# Shaping a minibinder for N(4)-acetylcytidine amidohydrolase

A loop tyrosine marks this site on N(4)-acetylcytidine amidohydrolase from Haemophilus influenzae, where it hydrogen-bonds to the backbone of a 90-residue minibinder. Every structure and outcome described here is computed, not measured.

Target sequence: MQPNDITFYQRFEADILAGRKTITIRDKSESYFKAGDILRVGRFEDNQYFCTIEVLSVSPITLDELTEQHAKQENMGLAELREVIKTIYPNESEFWVIEIRLVN

Starting binder: SDEEKVEELERFLERVRRNGVSREEAREFFAGMMEGLDDALLEEMERRADRIEDPGLRRLFRQVVRRMRAYRDNFEEFIDAFFVVLEYNL

Predicted starting complex, target first:
Amino acid sequence: MQPNDITFYQRFEADILAGRKTITIRDKSESYFKAGDILRVGRFEDNQYFCTIEVLSVSPITLDELTEQHAKQENMGLAELREVIKTIYPNESEFWVIEIRLVN
Amino acid sequence: SDEEKVEELERFLERVRRNGVSREEAREFFAGMMEGLDDALLEEMERRADRIEDPGLRRLFRQVVRRMRAYRDNFEEFIDAFFVVLEYNL
């Protein structure tokens, strides 16, 4: 059985499978993916595989550069997205937008 | 020993990411874990994170160790930060 490459919290599983969440924003330690990578996805809570995704792009970004489109792709409001990122990464100034799509 | 503490941290985080944890239980665990916390133990924990194959557990472990380092002298602030790390992701 192949290991998973990335995880998402279980509460995001439905959004990913429905195409409502098409990006994830991560810090440098998870910025090593590249366009074209095919990733096995597990649930954060138990590492249970639930889908396969393709990485479409990996792009650096700062909080000030976040847009309504990024918020839409994260399936949340822009003010909420900024607060969540500050909460998760309080001492970071640079992030990476990883755009994904499901592999059928 | 330092190795025992590193293994205990990993097992604790593996259990709580699956099952959750009360604030009181987390406080009890981390009071013991952070007692006498020094740079050598933190460095060992950081090395351990790099060897964790489970990507979610690796991220969680790394983020928790970062907060242990940042808040080593501010226990209640560490506990607040721990629940943020456990609860929030994108």

## R18E+N89I

Would the R18E+N89I mutant outcompete the starting design for the target? No, it is predicted to lose badly. The binder's R18 originally grazes target E45 and D46, while its N89, in the tail, rests against target Y9. Glutamate could repel those acids and isoleucine could crowd the tail, but the mutant cannot be placed reliably, so both ideas are guesses.

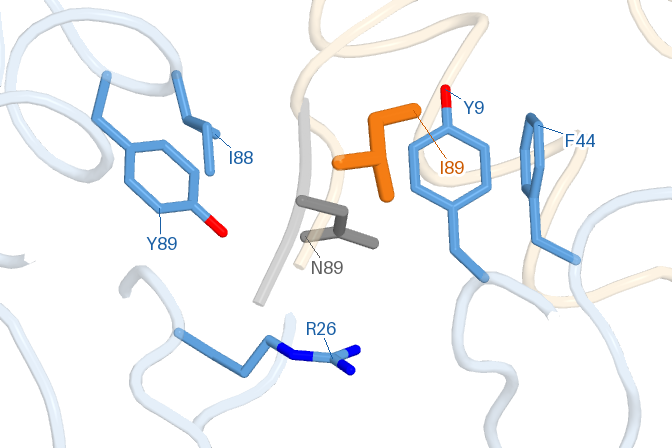
N89I near target Y9, F44 and I88, with the old side chain gray, the new one orange and target residues blue. Here and below, any dashes link polar atoms that lie close in one sampled model; a bond that most other predictions lack is treated as absent in the text.

## N89G

How does N89G fare against the starting design? It is predicted to fare better, becoming the best design so far. Glycine only brushes target Y9 and its surroundings, but the neighbouring binder Y88 gains a backbone hydrogen bond to that tyrosine. Removing the side chain may let the tail settle more comfortably.

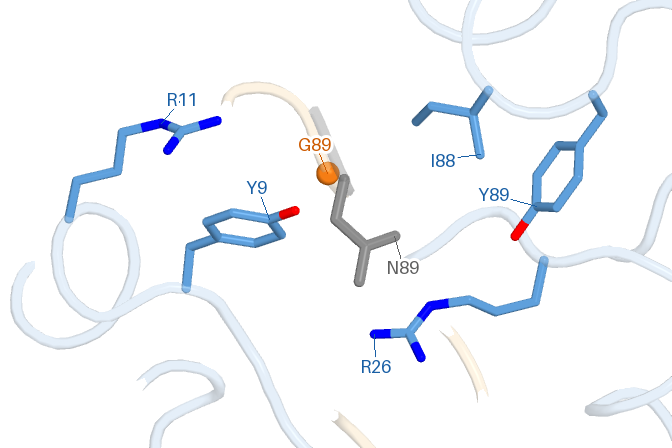
N89G beside target Y9, R11 and I88.

## L90V

What happens to predicted affinity with L90V? It holds steady, and leucine stays. The binder's last residue nestles among target M76, L81, V84, I85 and I88. The shorter valine still reaches target V84 and I88, adds I25 and keeps a backbone hydrogen bond to T24, which may offset the lost contacts.

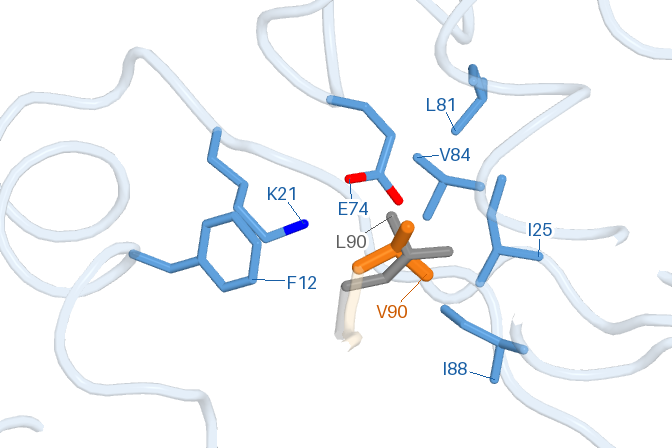
L90V among target K21, I25, V84 and I88.

## R66G+R67I

What effect does R66G+R67I have on binding? A very favourable one: predicted binding improves greatly, and both mutations carry forward. In binder helix 4, R66 forms salt bridges with target D27 and E92, while R67 hydrogen-bonds to the backbone of target I88 and touches P90.

Afterwards, the glycine's backbone bonds to target N91, and the isoleucine lies against target P90. Binder A70 also reaches that proline, and binder Q63 bonds to target Y89. Shedding two long arginines may let the helix sit closer, though neither mutation can take the credit alone.

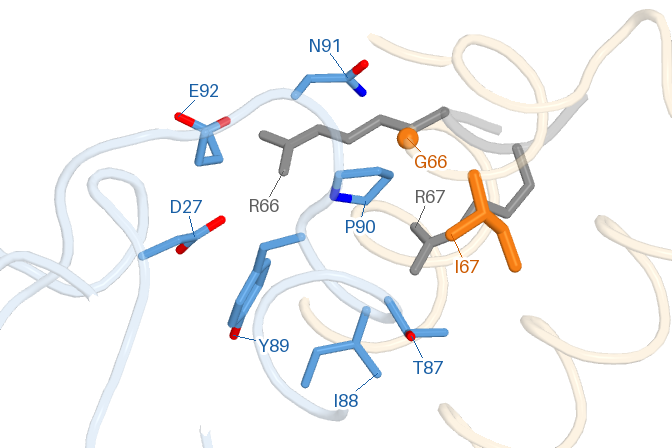
R66G+R67I near target D27, P90, N91 and E92.

## G56N+I67W

Would G56N+I67W outcompete the best design so far? No, it is expected to lose by a wide margin. In binder helix 4, G56 skims target T7 and F44, whereas asparagine hydrogen-bonds to both. Tryptophan keeps the contact with target P90 and bonds to the I88 backbone. However, binder D54 loses target N47, and binder P55 loses target D5 and I6. The added bulk may displace the start of the helix.

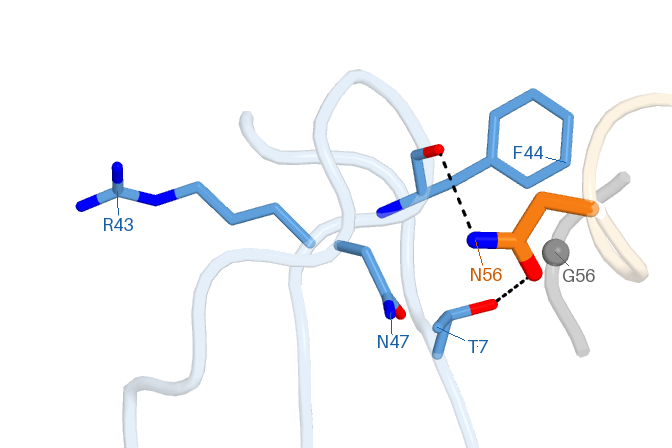
G56N beside target T7, F44 and N47.

## E77K+V85L

How does E77K+V85L compare with the best design so far? It fares about equally in the prediction and is not kept. Both positions lie in binder helix 5. Residue 77 has no lasting target contact with either charge. Leucine at 85 does what valine did, touching target I88 and bonding through its backbone to target Y9.

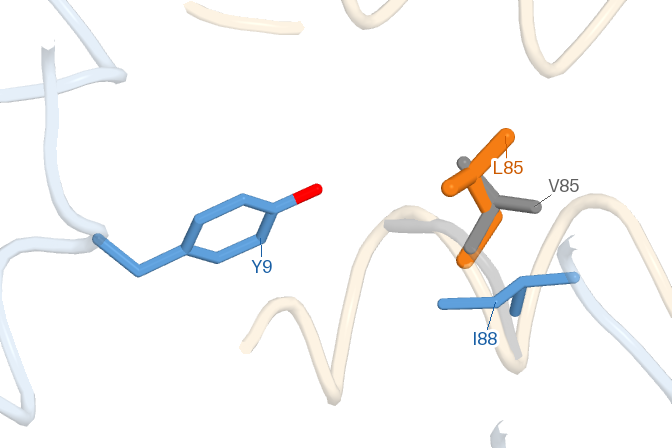
V85L with target Y9 and I88.

## L90R

How does predicted affinity change with L90R? It hardly moves, so leucine remains. At this stage the leucine touches target E74, I85 and I88. Arginine instead lies against target F12 and forms a salt bridge with E74, but also approaches the target's positive R11. These gains and costs plausibly cancel.

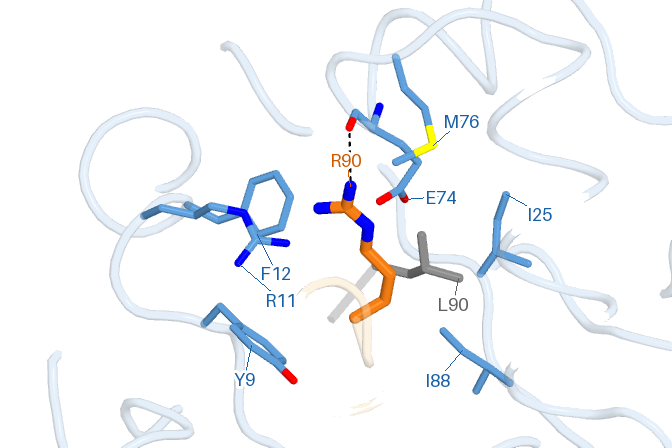
L90R among target R11, F12 and E74.

## A70G+V85L

What does A70G+V85L do to binding? Predicted binding improves slightly, making this the best design so far. In binder helix 4, A70 rests on target P90, while glycine only grazes P90 and N91. Leucine at 85 preserves valine's contacts. Binder I67 now reaches target I88, and binder Y71 bonds to the backbone of target T87.

Those gains also appear with E77K+V85L, so they do not explain the small advantage. The comparison hints at A70G without isolating it.

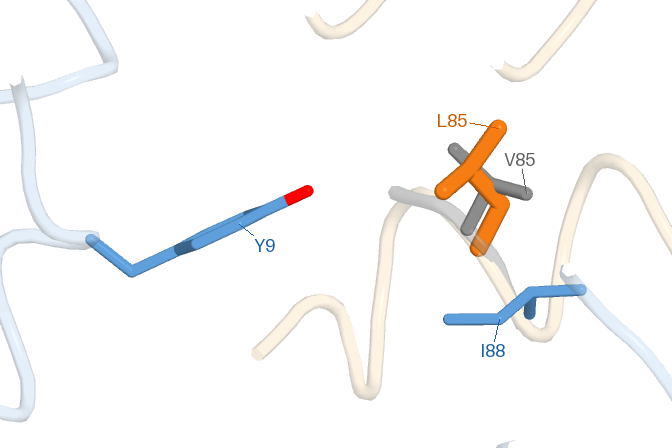
V85L next to target Y9 and I88.

## V6A+P55V

Would V6A+P55V beat the best design so far? No, it is predicted to lose. Position 6, in binder helix 1, makes no stable target contact either way. Binder P55 spans target N4, D5, I6 and T7, while valine reaches only D5 and I6. The proline is the likelier loss, since its rigid ring suits the start of a helix and covers more of this surface.

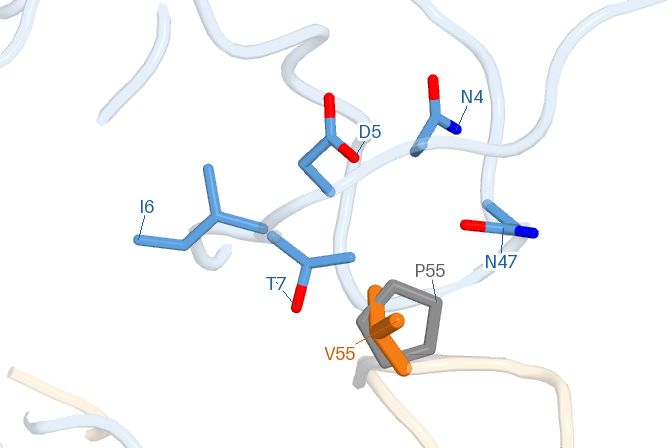
P55V along target N4, D5, I6 and T7.

## R59H

How does R59H fare against the best design so far? It fares worse in the prediction. Binder R59, in helix 4, forms a salt bridge with target E30 while lying against the like-charged target R26. Histidine retains contact with E30 through a hydrogen bond, and binder P55 slips off target T7. Either the lost charge or an awkwardly fitting ring could be responsible.

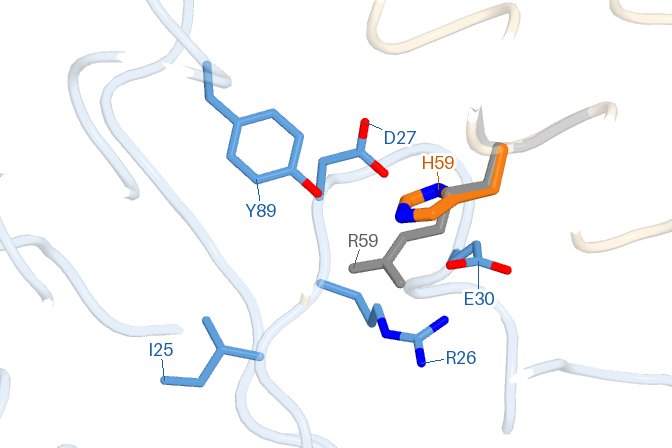
R59H near target R26, E30 and Y89.

## R59A

Where does predicted affinity go with R59A? It stays about level, and arginine is retained. Alanine scarcely reaches target E30, giving up the salt bridge but also escaping the repulsion from target R26. The salt bridge therefore looks dispensable, which suggests that histidine's problem is its fit.

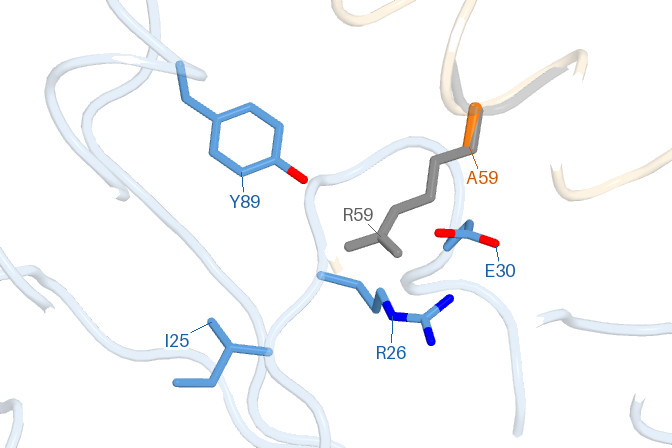
R59A near target R26 and E30.

## I67L

How does I67L affect binding? The predicted effect is neutral, and isoleucine stays. Both side chains sit against target I88 and P90, so this patch seems to accept a medium-sized hydrophobic residue with either branching pattern.

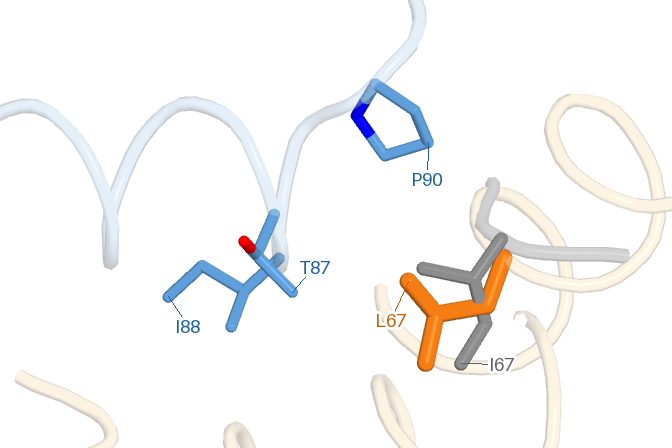
I67L beside target T87, I88 and P90.

## R18Y+G89M

Would R18Y+G89M outcompete the best design so far? No, it is predicted to fall far behind. Binder R18 touches target D46, and tyrosine extends that contact to E45 while removing a complementary charge. In the tail, G89's backbone hydrogen bond to target R11 gives way to methionine contacts with target Y9 and F44. Binder Y88 also loses its bond to R11. A shifted tail, the lost charge or both could explain the drop.

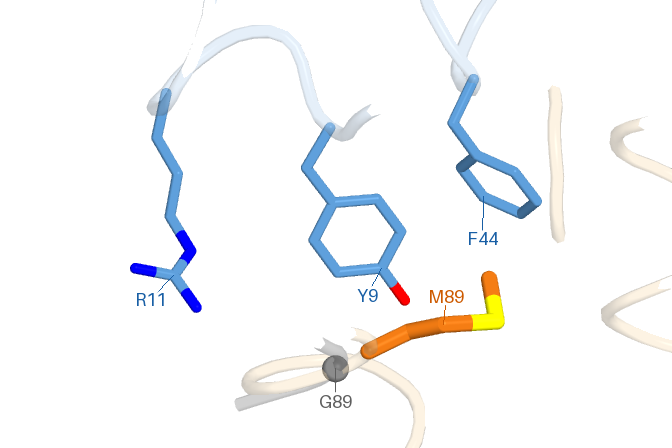
G89M among target Y9, R11 and F44.

## R17W+R59Y

How does R17W+R59Y measure up to the best design so far? It is expected to fare much worse. In binder helix 1, tryptophan keeps R17's contacts with target F44 and E45. Tyrosine at 59 leaves target R26 and E30 for Y9 and F44, and hydrogen-bonds to target Y89, while binder Q63 loses its own bond to that residue. A ring at 59 may again fit poorly, although the tryptophan could share the blame.

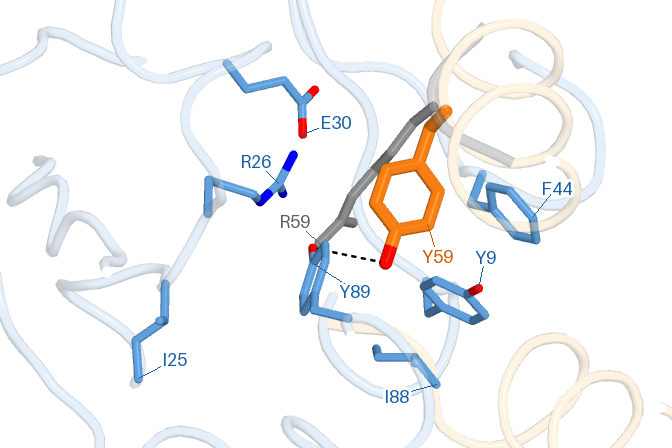
R59Y among target Y9, E30, F44 and Y89.

## What this target wants

The best design overall carries R66G+R67I+A70G+V85L+N89G. It is predicted to bind far better than the start, with a confidently modelled interface.

Final binder: SDEEKVEELERFLERVRRNGVSREEAREFFAGMMEGLDDALLEEMERRADRIEDPGLRRLFRQVVGIMRGYRDNFEEFIDAFFVLLEYGL

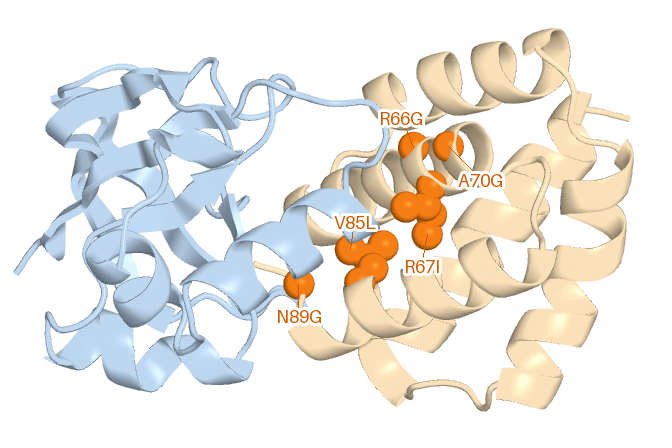
The final complex, with the target pale blue, the binder pale orange and side chains that differ from the start as orange spheres.

The predictions favor compact side chains where binder helix 4 passes target I88, P90 and N91: glycine at 66 together with isoleucine or leucine at 67, and perhaps glycine at 70. They also favor glycine at binder 89, in a stretch whose backbone bonds to target Y9 and R11. Nearby, binder 85 accepts valine or leucine, and 90 tolerates leucine, valine or arginine.

At binder 59, arginine and alanine do about equally well, while rings look best avoided. Paired mutations give more tentative support for keeping binder P55 against the target's N-terminal segment, and binder R17 and R18 beside target F44, E45 and D46. They likewise argue against enlarging binder 56 or 89 or putting tryptophan at 67, even when the larger residue makes new contacts.